The target is a GNAT family acetyltransferase from Bacillaceae.

Target sequence: MKMIHSSKIHPEVKTLLSYATSEKKVEKEYSLYIACPERVLYGYTFAHVTIGCIGIVKREANQCEIIHIAVSPAYRGKGIGREMIRYVEEHHAFSSIYAETDQEAVLFYKNIGFHITSLGEKYPGVERFGCLLTCTT

Starting minibinder sequence: NKKKKKLKELKEDLKWYEDMAKGLKKSYQKKKQYMREQGLDPDEPDYDVELPPEFEGVSLSSLYFYEDEAKETLKEIKKLEKELQ

Predicted starting complex, target first:
């Protein structure tokens, strides 16, 4: 895992972020990682290619929120997302990690140990979920 | 102090960019060889052919990104080293 802090966005990182936010927002969201010290973006590298990313915002009380998490389609289902979350937990020694997600991704968080709470339908037909990992040790 | 810590960080960044560029260059040569073995022209990007997953992300644009970042980082290192003399 490597912190991403280049002033120019790598094409692979731009593509990865586009899976986690709208393409229109990618450049703005990347600039926030560069400008805001509480925001950190990490890349997962395999064979000199960045195939995953995780972006967090650090919160008070040794907590963080996952803002962006993405894995290249060809590498999905191999535990890379879990590995990135574990890296963030261990590297920062966070006491808890929070994420808000949708129906498609909620099972991913549940399967790696997050406690799931429905946040209701924030948009018509779109249920949102709060996912909380309490980190031990 | 602050400038010496920055210099150390820049040197670590330079090594990272150089290692990524070196590795991508090797992988790109393997990708070109594979394409030729399949009867493809590596310099013609229009092929409607799926390549093995090991070549995903192995591109000249990625290689050039890391090479450019290495060059820019080296310039910053040299500038900061002069300021510390």
């Amino acid at each position: 895992m490597k912190m991403i802090h280049s002033s120019k966005i790598h094409p692979e990182v731009k593509t990865l972020l586009s899976y986690a936010t709208s393409e229109k927002k990618v450049e703005k969201e990347y600039s926030l990682y560069i400008a805001c010290p509480e925001r950190v973006l990490y890349g997962y590298t395999f064979a000199h290619v960045t195939i995953g990313c995780i972006g967090i915002v650090k919160r008070e009380a040794n907590q963080c929120e996952i803002i962006h998490i993405a894995v290249s389609p060809a590498y999905r289902g191999k535990g890379i997302g879990r590995e990135m979350i574990r890296y963030v937990e261990e590297h920062h020694a966070f006491s808890s990690i929070y994420a808000e997600t949708d129906q498609e991704a909620v099972l991913f968080y549940k399967n790696i140990g997050f406690h799931i709470t429905s946040l209701g339908e924030k948009y018509p037909g779109v249920e949102r979920f709060g996912c909380l990992l309490t980190c031990t040790t | 102090n602050k400038k010496k810590k920055k210099l150390k960080e820049l040197k670590e960044d330079l090594k990272w960019y150089e290692d990524m560029a070196k590795g991508l260059k090797k992988s790109y040569q393997k990708k070109k060889q594979y394409m030729r073995e399949q009867g493809l022209d590596p310099d013609e990007p229009d092929y409607d052919v799926e390549l093995p997953p090991e070549f995903e992300g192995v591109s000249l644009s990625s290689l050039y990104f890391y090479e450019d970042e290495a060059k820019e980082t080296l310039k910053e290192i040299k500038k900061l080293e002069k300021e510390l003399q």

Every structure and every effect on binding described here is a computational prediction, not a measurement.

## Design 1: Asparagine at 19

The first swap puts asparagine in place of the binder's Asp19, a first-helix residue that only grazes the target's His48. Binding is predicted to be about the same as for the starting sequence. Asn19 brushes His48 just as lightly, which suggests the charge matters little here. The starting sequence remains the template, meaning the best design so far, on which each new swap is made.

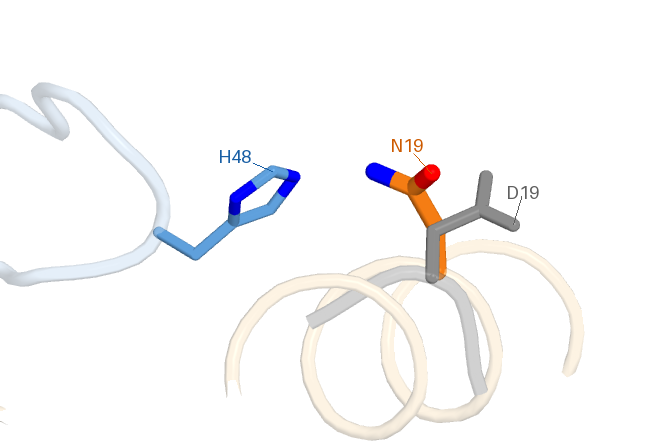
Asparagine in place of Asp19 near the target's His48, with the old side chain in gray, the new one in orange and the target residue in blue. Only one of the repeated predictions is pictured each time, with dashes for its possible hydrogen bonds; a bond that most other predictions lack is treated as absent in the text.

## Design 2: Serine at 20

Next comes serine in place of Met20, which rests against the target's Thr45 and His48 from the first helix. Think of this as a large downgrade to predicted binding. No reliable bound arrangement emerges, so there are no new contacts to inspect. Losing methionine's long, nonpolar side chain is probably part of the cost.

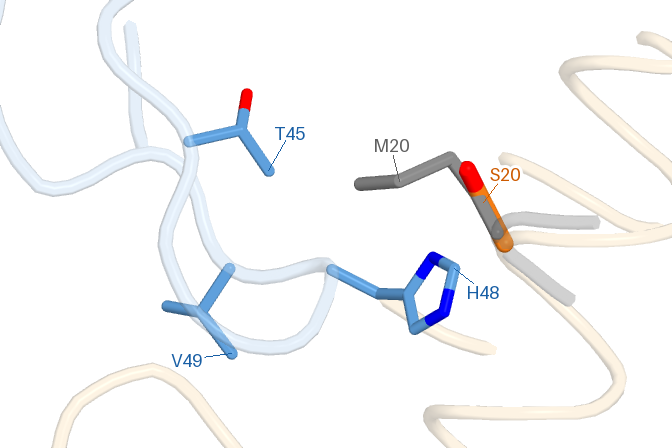
Serine in place of Met20, with the target's Thr45, His48 and Val49.

## Design 3: Tyrosine at 57

This design has tyrosine in place of Gly57, a loop residue that scarcely reaches the target's Glu12 and Val49. With this swap, the binder is expected to bind better. Tyr57 lies against the target's Val49, Ser72, Ala74 and Tyr75 and hydrogen-bonds to the Ala74 backbone. Elsewhere, the binder's Tyr66 gains a hydrogen bond to the target's His10. The new ring likely covers surface that glycine leaves bare, and this design becomes the template.

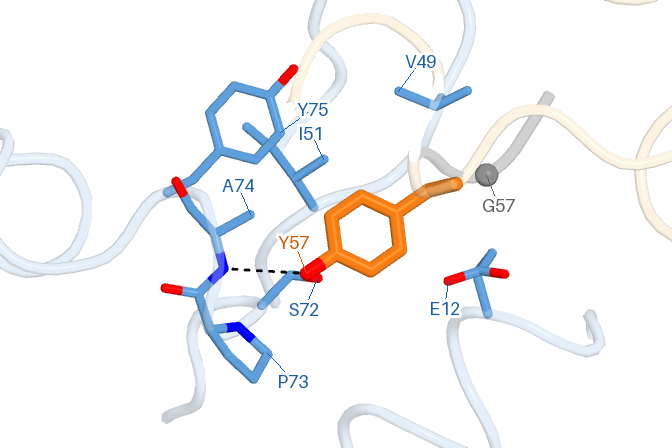
Tyrosine in place of Gly57, with the target's Glu12, Val49, Ile51, Ser72, Pro73, Ala74 and Tyr75.

## Design 4: Phenylalanine at 20, methionine at 57

Two swaps arrive together: phenylalanine in place of Met20, which contacts the target's Thr45 and His48, and methionine in place of Tyr57, which covers the target's patch around Val49 and Ala74. The prediction flags the pair as probably far looser than the template. The binder cannot be placed with confidence. A rigid ring may fit poorly at 20, or the tyrosine may be missed, but the two effects cannot be separated.

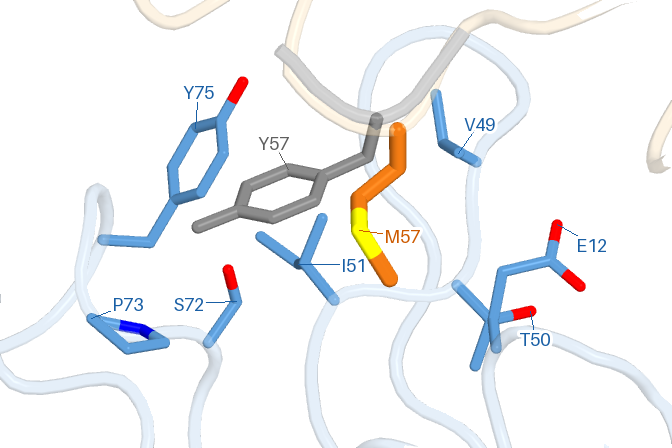
Methionine in place of Tyr57, with the target's Glu12, Val49, Thr50, Ile51, Ser72, Pro73 and Tyr75.

## Design 5: Tyrosine at 13

On the first helix, tyrosine goes in place of Asp13, which hydrogen-bonds to the target's His5. This counts as a major step down in modelled binding. The complex is too uncertain to read, though a compact carboxylate plausibly suits the histidine better than a bulky, neutral ring does.

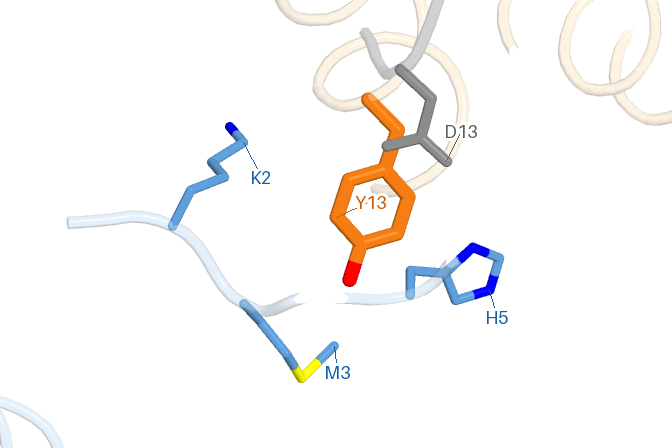
Tyrosine in place of Asp13, with the target's Lys2, Met3 and His5.

## Design 6: Glutamine at 23, leucine at 57

Here the binder has glutamine in place of Gly23 and leucine in place of Tyr57. The glycine skims the target's His48 from the first helix, while the tyrosine meets its Val49, Ser72, Ala74 and Tyr75. If both swaps are made, the binder is predicted to bind much worse. No dependable complex appears. Leucine lacks tyrosine's flat ring and hydroxyl, which could explain the loss, but Gln23 may contribute too.

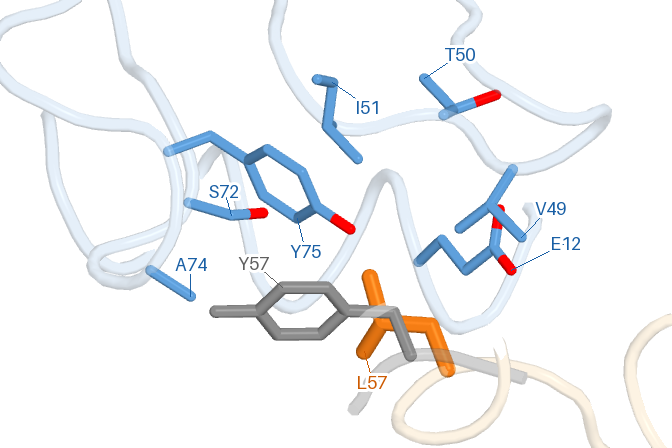
Leucine in place of Tyr57, with the target's Glu12, Val49, Thr50, Ile51, Ser72, Ala74 and Tyr75.

## Design 7: Histidine at 57

The only swap is histidine in place of Tyr57, whose contacts include the hydrogen bond to the target's Ala74 backbone. It is flagged as probably much looser than the template in the computed complex. His57 touches the target's Glu12, Val49 and Ser72 and hydrogen-bonds to Glu12 and Ser72, but gives up Ala74 and Tyr75. New polar bonds apparently cannot replace the reach of the larger ring.

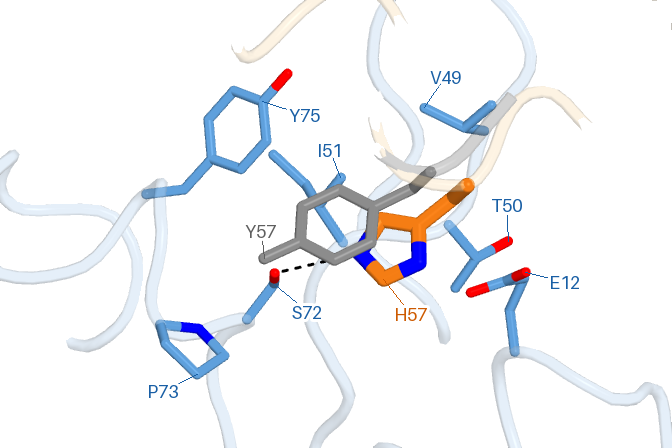
Histidine in place of Tyr57, with the target's Glu12, Val49, Thr50, Ile51, Ser72, Pro73 and Tyr75.

## Design 8: Phenylalanine at 62

On the second helix, phenylalanine goes in place of Ser62, which hydrogen-bonds to the target's His10. Think of it as a steep downgrade to expected binding. The binder's position on the target is left unresolved. Phenylalanine has no hydroxyl to keep that bond, and its bulk may crowd the site.

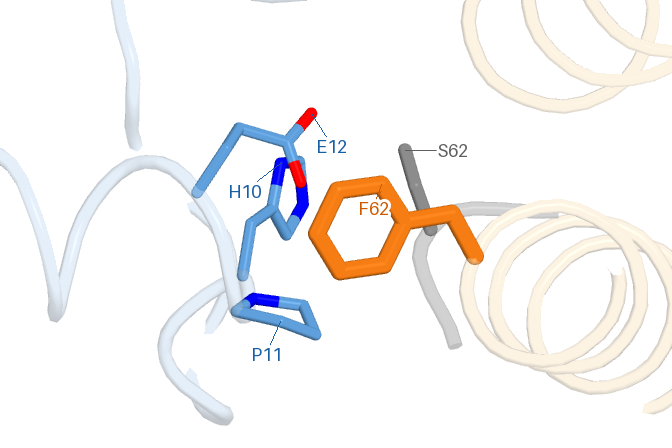
Phenylalanine in place of Ser62, with the target's His10, Pro11 and Glu12.

## Design 9: Methionine at 65

A turn farther along, methionine goes in place of Phe65, whose ring lies across the target's Lys8, Ile9, His10 and Pro11. If this swap is made, predicted binding is far worse. There is no trustworthy complex to examine, but this stretch of the target may prefer a broad, flat ring to a thin, flexible chain.

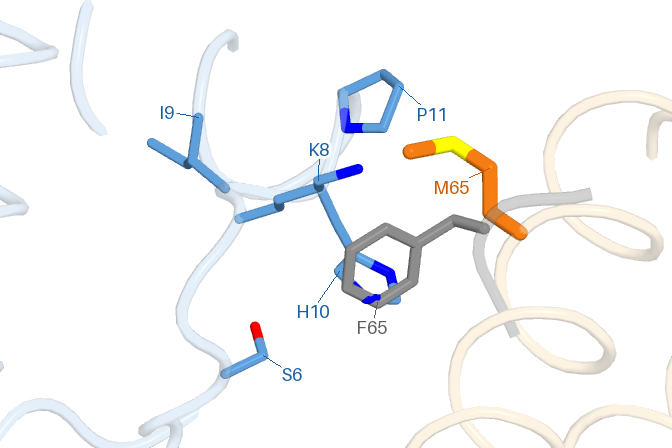
Methionine in place of Phe65, with the target's Ser6, Lys8, Ile9, His10 and Pro11.

## Design 10: Valine at 56, glutamate at 61

This design combines valine in place of Glu56, a loop residue with no consistent target contact, and glutamate in place of Ser61, which just reaches the target's Pro11 from the second helix. The prediction flags the pair as probably tighter than the template.

Glu61 now rests on Pro11 and Val56 grazes the target's Ala74, although the binder's Glu69 loses a salt bridge to the target's Lys8. Glutamate's longer carbon chain may give the proline ring more to lean on, but neither swap can take the credit alone. Both join Tyr57 in the template.

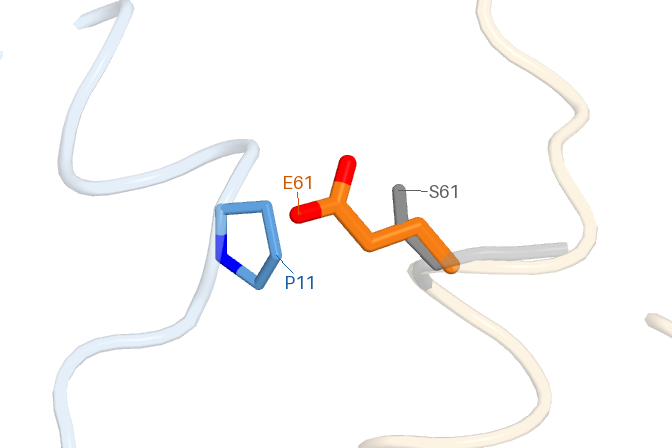
Glutamate in place of Ser61, with the target's Pro11.

## Design 11: Aspartate at 57

Now aspartate goes in place of Tyr57, which still spans the target's Val49, Ser72, Ala74 and Tyr75. Read this as a large downgrade to computed binding.

Asp57 keeps Val49 and hydrogen-bonds to Ser72 but, like histidine, misses Ala74 and Tyr75. Other binder contacts shift too: Val56 takes over from Pro53 against the target's Ala74, and Ser62 leans on the target's Glu12 while losing its bond to His10. A short, charged side chain seems a poor match for this largely nonpolar patch.

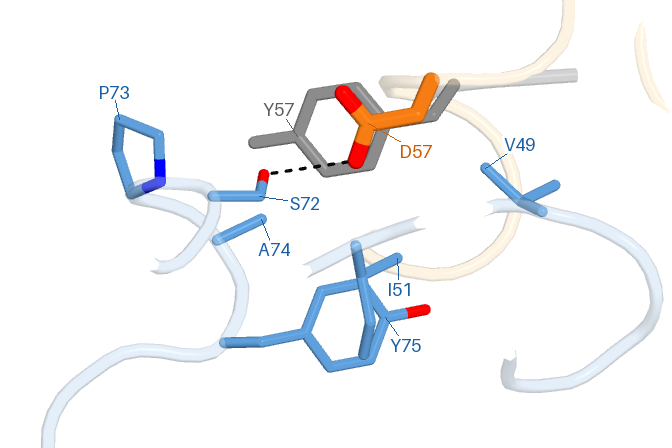
Aspartate in place of Tyr57, with the target's Val49, Ile51, Ser72, Pro73, Ala74 and Tyr75.

## Design 12: Tyrosine at 62

This swap puts tyrosine in place of Ser62, which in the current template hydrogen-bonds to the target's His10 and Glu12. With it, the binder is expected to bind worse. Tyr62 presses against the target's Pro11 and Glu12 without making either bond, and the binder's Tyr66 switches its hydrogen bond from His10 to Glu12. As with phenylalanine, a ring seems to be worth less here than a small, well-placed hydroxyl.

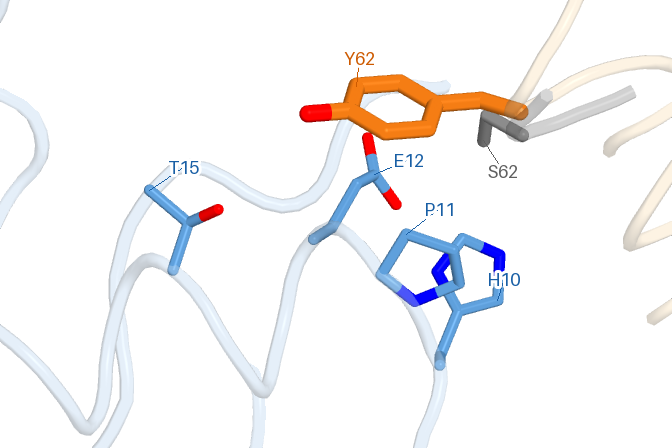
Tyrosine in place of Ser62, with the target's His10, Pro11, Glu12 and Thr15.

## Design 13: Aspartate at 53

In the binder's loop, aspartate goes in place of Pro53, which sits against the target's Ala74 and Tyr75 and makes a backbone hydrogen bond to Tyr75. The modelled interface comes out as probably looser than the template's. Asp53 keeps both interactions with Tyr75 but loses Ala74. Proline's nonpolar ring likely suits that alanine better, and its rigidity may help shape the loop.

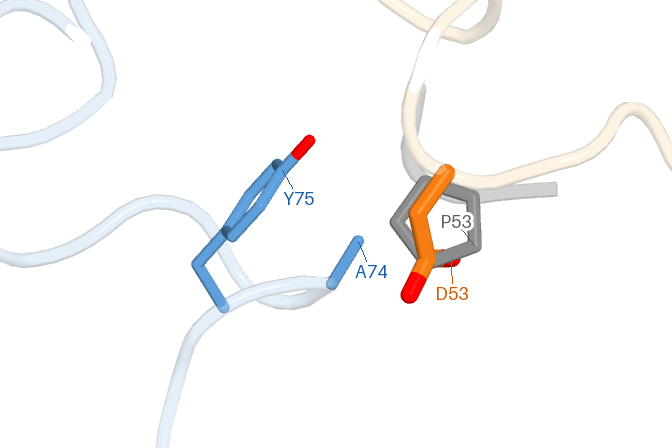
Aspartate in place of Pro53, with the target's Ala74 and Tyr75.

## Design 14: Arginine at 20

Here arginine goes in place of Met20, the side chain lying across the target's Thr45 and His48. Think of this as a severe downgrade to predicted binding. Arg20 contacts His48 and even hydrogen-bonds to it, but no longer meets Thr45. Length alone is apparently not enough, and a charged tip may be unwelcome where methionine sits.

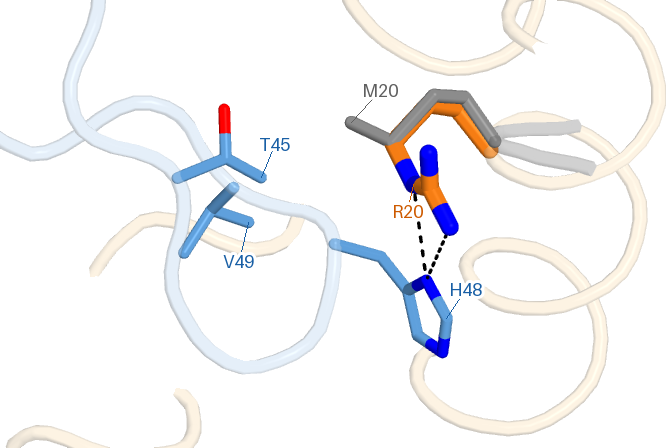
Arginine in place of Met20, with the target's Thr45, His48 and Val49.

## Design 15: Phenylalanine at 17, glutamate at 23

The first helix takes phenylalanine in place of Tyr17 and glutamate in place of Gly23. The old residues lightly brush the target's Ser6 and His48, respectively. If both swaps are made, the binder is predicted to bind far worse. Phe17 has no lasting target contact, while Glu23 settles against His48. These modest changes do not explain so large a drop, and neither swap is tested alone.

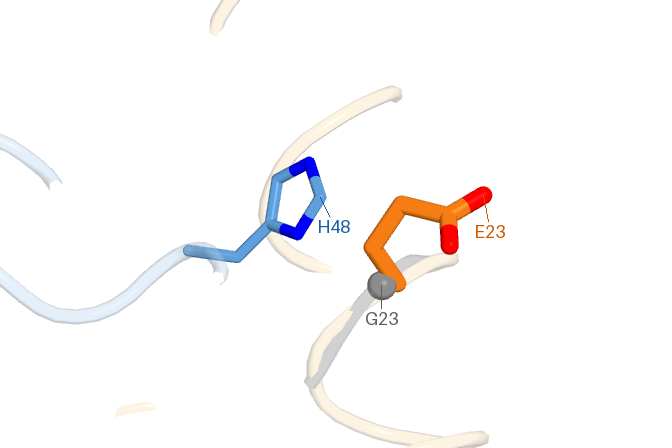
Glutamate in place of Gly23, with the target's His48.

## Design 16: Phenylalanine at 24

Next is phenylalanine in place of Leu24, a first-helix residue that leans on the target's His48. The prediction flags it as probably far looser than the template. Phe24 contacts the target's Val49 instead, and the binder's Ser62 loses its hydrogen bond to the target's His10. The larger ring may not fit beside His48, disturbing other parts of the interface.

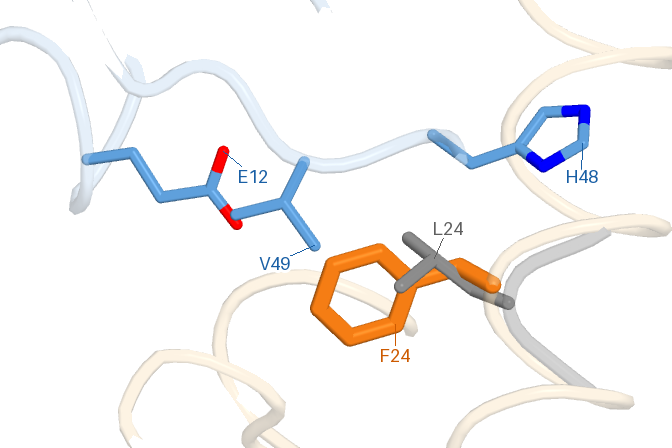
Phenylalanine in place of Leu24, with the target's Glu12, His48 and Val49.

## Design 17: Tryptophan at 65

This design has tryptophan in place of Phe65, which covers the target from Lys8 to Pro11. Think of it as an upgrade to predicted binding.

Trp65 keeps those contacts, extends to the target's Ser6 and hydrogen-bonds to the backbone of Ile9. The binder's Glu69 also gains a hydrogen bond to Ser6, while its Tyr66 loses one to the target's His10. The indole likely helps by offering a wider flat face plus an NH donor that phenylalanine lacks. This becomes the template.

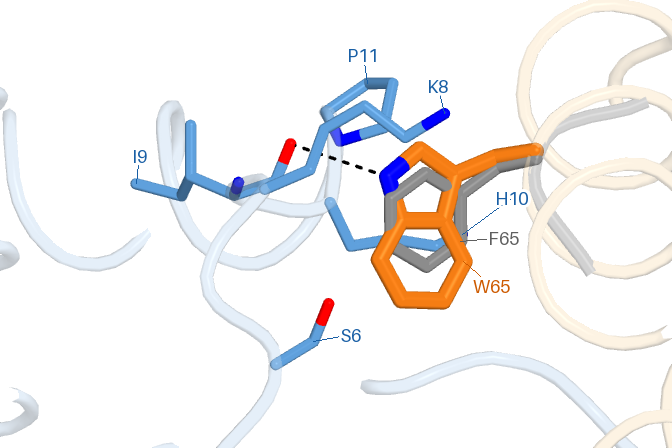
Tryptophan in place of Phe65, with the target's Ser6, Lys8, Ile9, His10 and Pro11.

## Design 18: Glycine at 20

Glycine in place of Met20 removes the side chain that meets the target's Thr45 and His48. If this swap is made, the binder is expected to bind worse.

Gly20 hardly reaches His48, and the binder's Leu24 loses its contact there too. On the second helix, Trp65 gains a hydrogen bond to the target's Lys8 backbone, while Glu69 loses its bond to the target's Ser6. Lost packing around His48 is the likely cost, though the contacts do not explain why the drop is milder than with serine, which is tested on an earlier template.

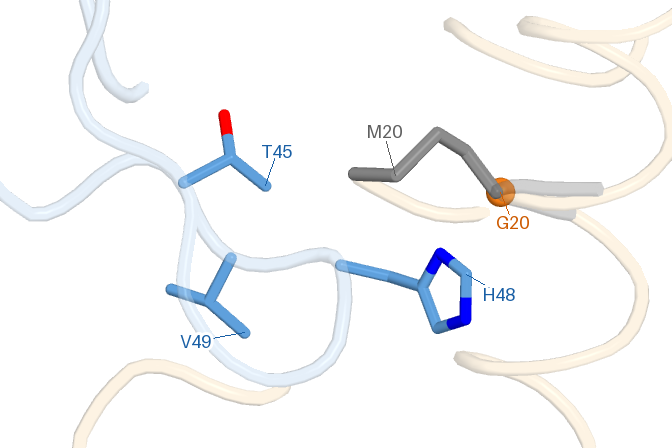
Glycine in place of Met20, with the target's Thr45, His48 and Val49.

## What this target wants

Design 17 is the best overall, with far better predicted binding than the start. It carries valine in place of Glu56, tyrosine in place of Gly57, glutamate in place of Ser61 and tryptophan in place of Phe65.

Final sequence: NKKKKKLKELKEDLKWYEDMAKGLKKSYQKKKQYMREQGLDPDEPDYDVELPPEFVYVSLESLYWYEDEAKETLKEIKKLEKELQ

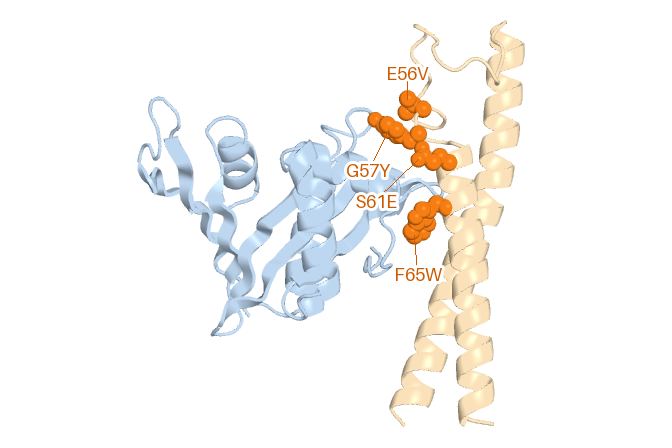
The whole final complex, with the target in pale blue, the binder in pale orange and the side chains that differ from the start as orange spheres.

The predictions favor two large aromatic residues on the binder, each combining broad contact with a hydrogen bond to the target's backbone. Tyrosine at 57 covers the target's Val49, Ser72, Ala74 and Tyr75, with proline at 53 helping on the same patch. Tryptophan at 65 covers the target's Ser6 and Lys8 through Pro11. Valine at 56 and glutamate at 61 are favored as a pair.

On the first helix, the predictions prefer nonpolar, nonaromatic side chains against the target's His48, namely methionine at 20 and leucine at 24. Small polar residues are preferred at 13, where aspartate bonds to the target's His5, and at 62, where serine bonds to its His10 and Glu12. The binder's Trp16, Tyr66 and Glu69 also contact the target, but no swap tests them.

The swaps to avoid, by these predictions, are rings at 13, 24 or 62, smaller side chains at 57 or 65, aspartate at 53, and tiny or positively charged residues at 20. At 20 and 57, a new hydrogen bond does not make up for lost packing.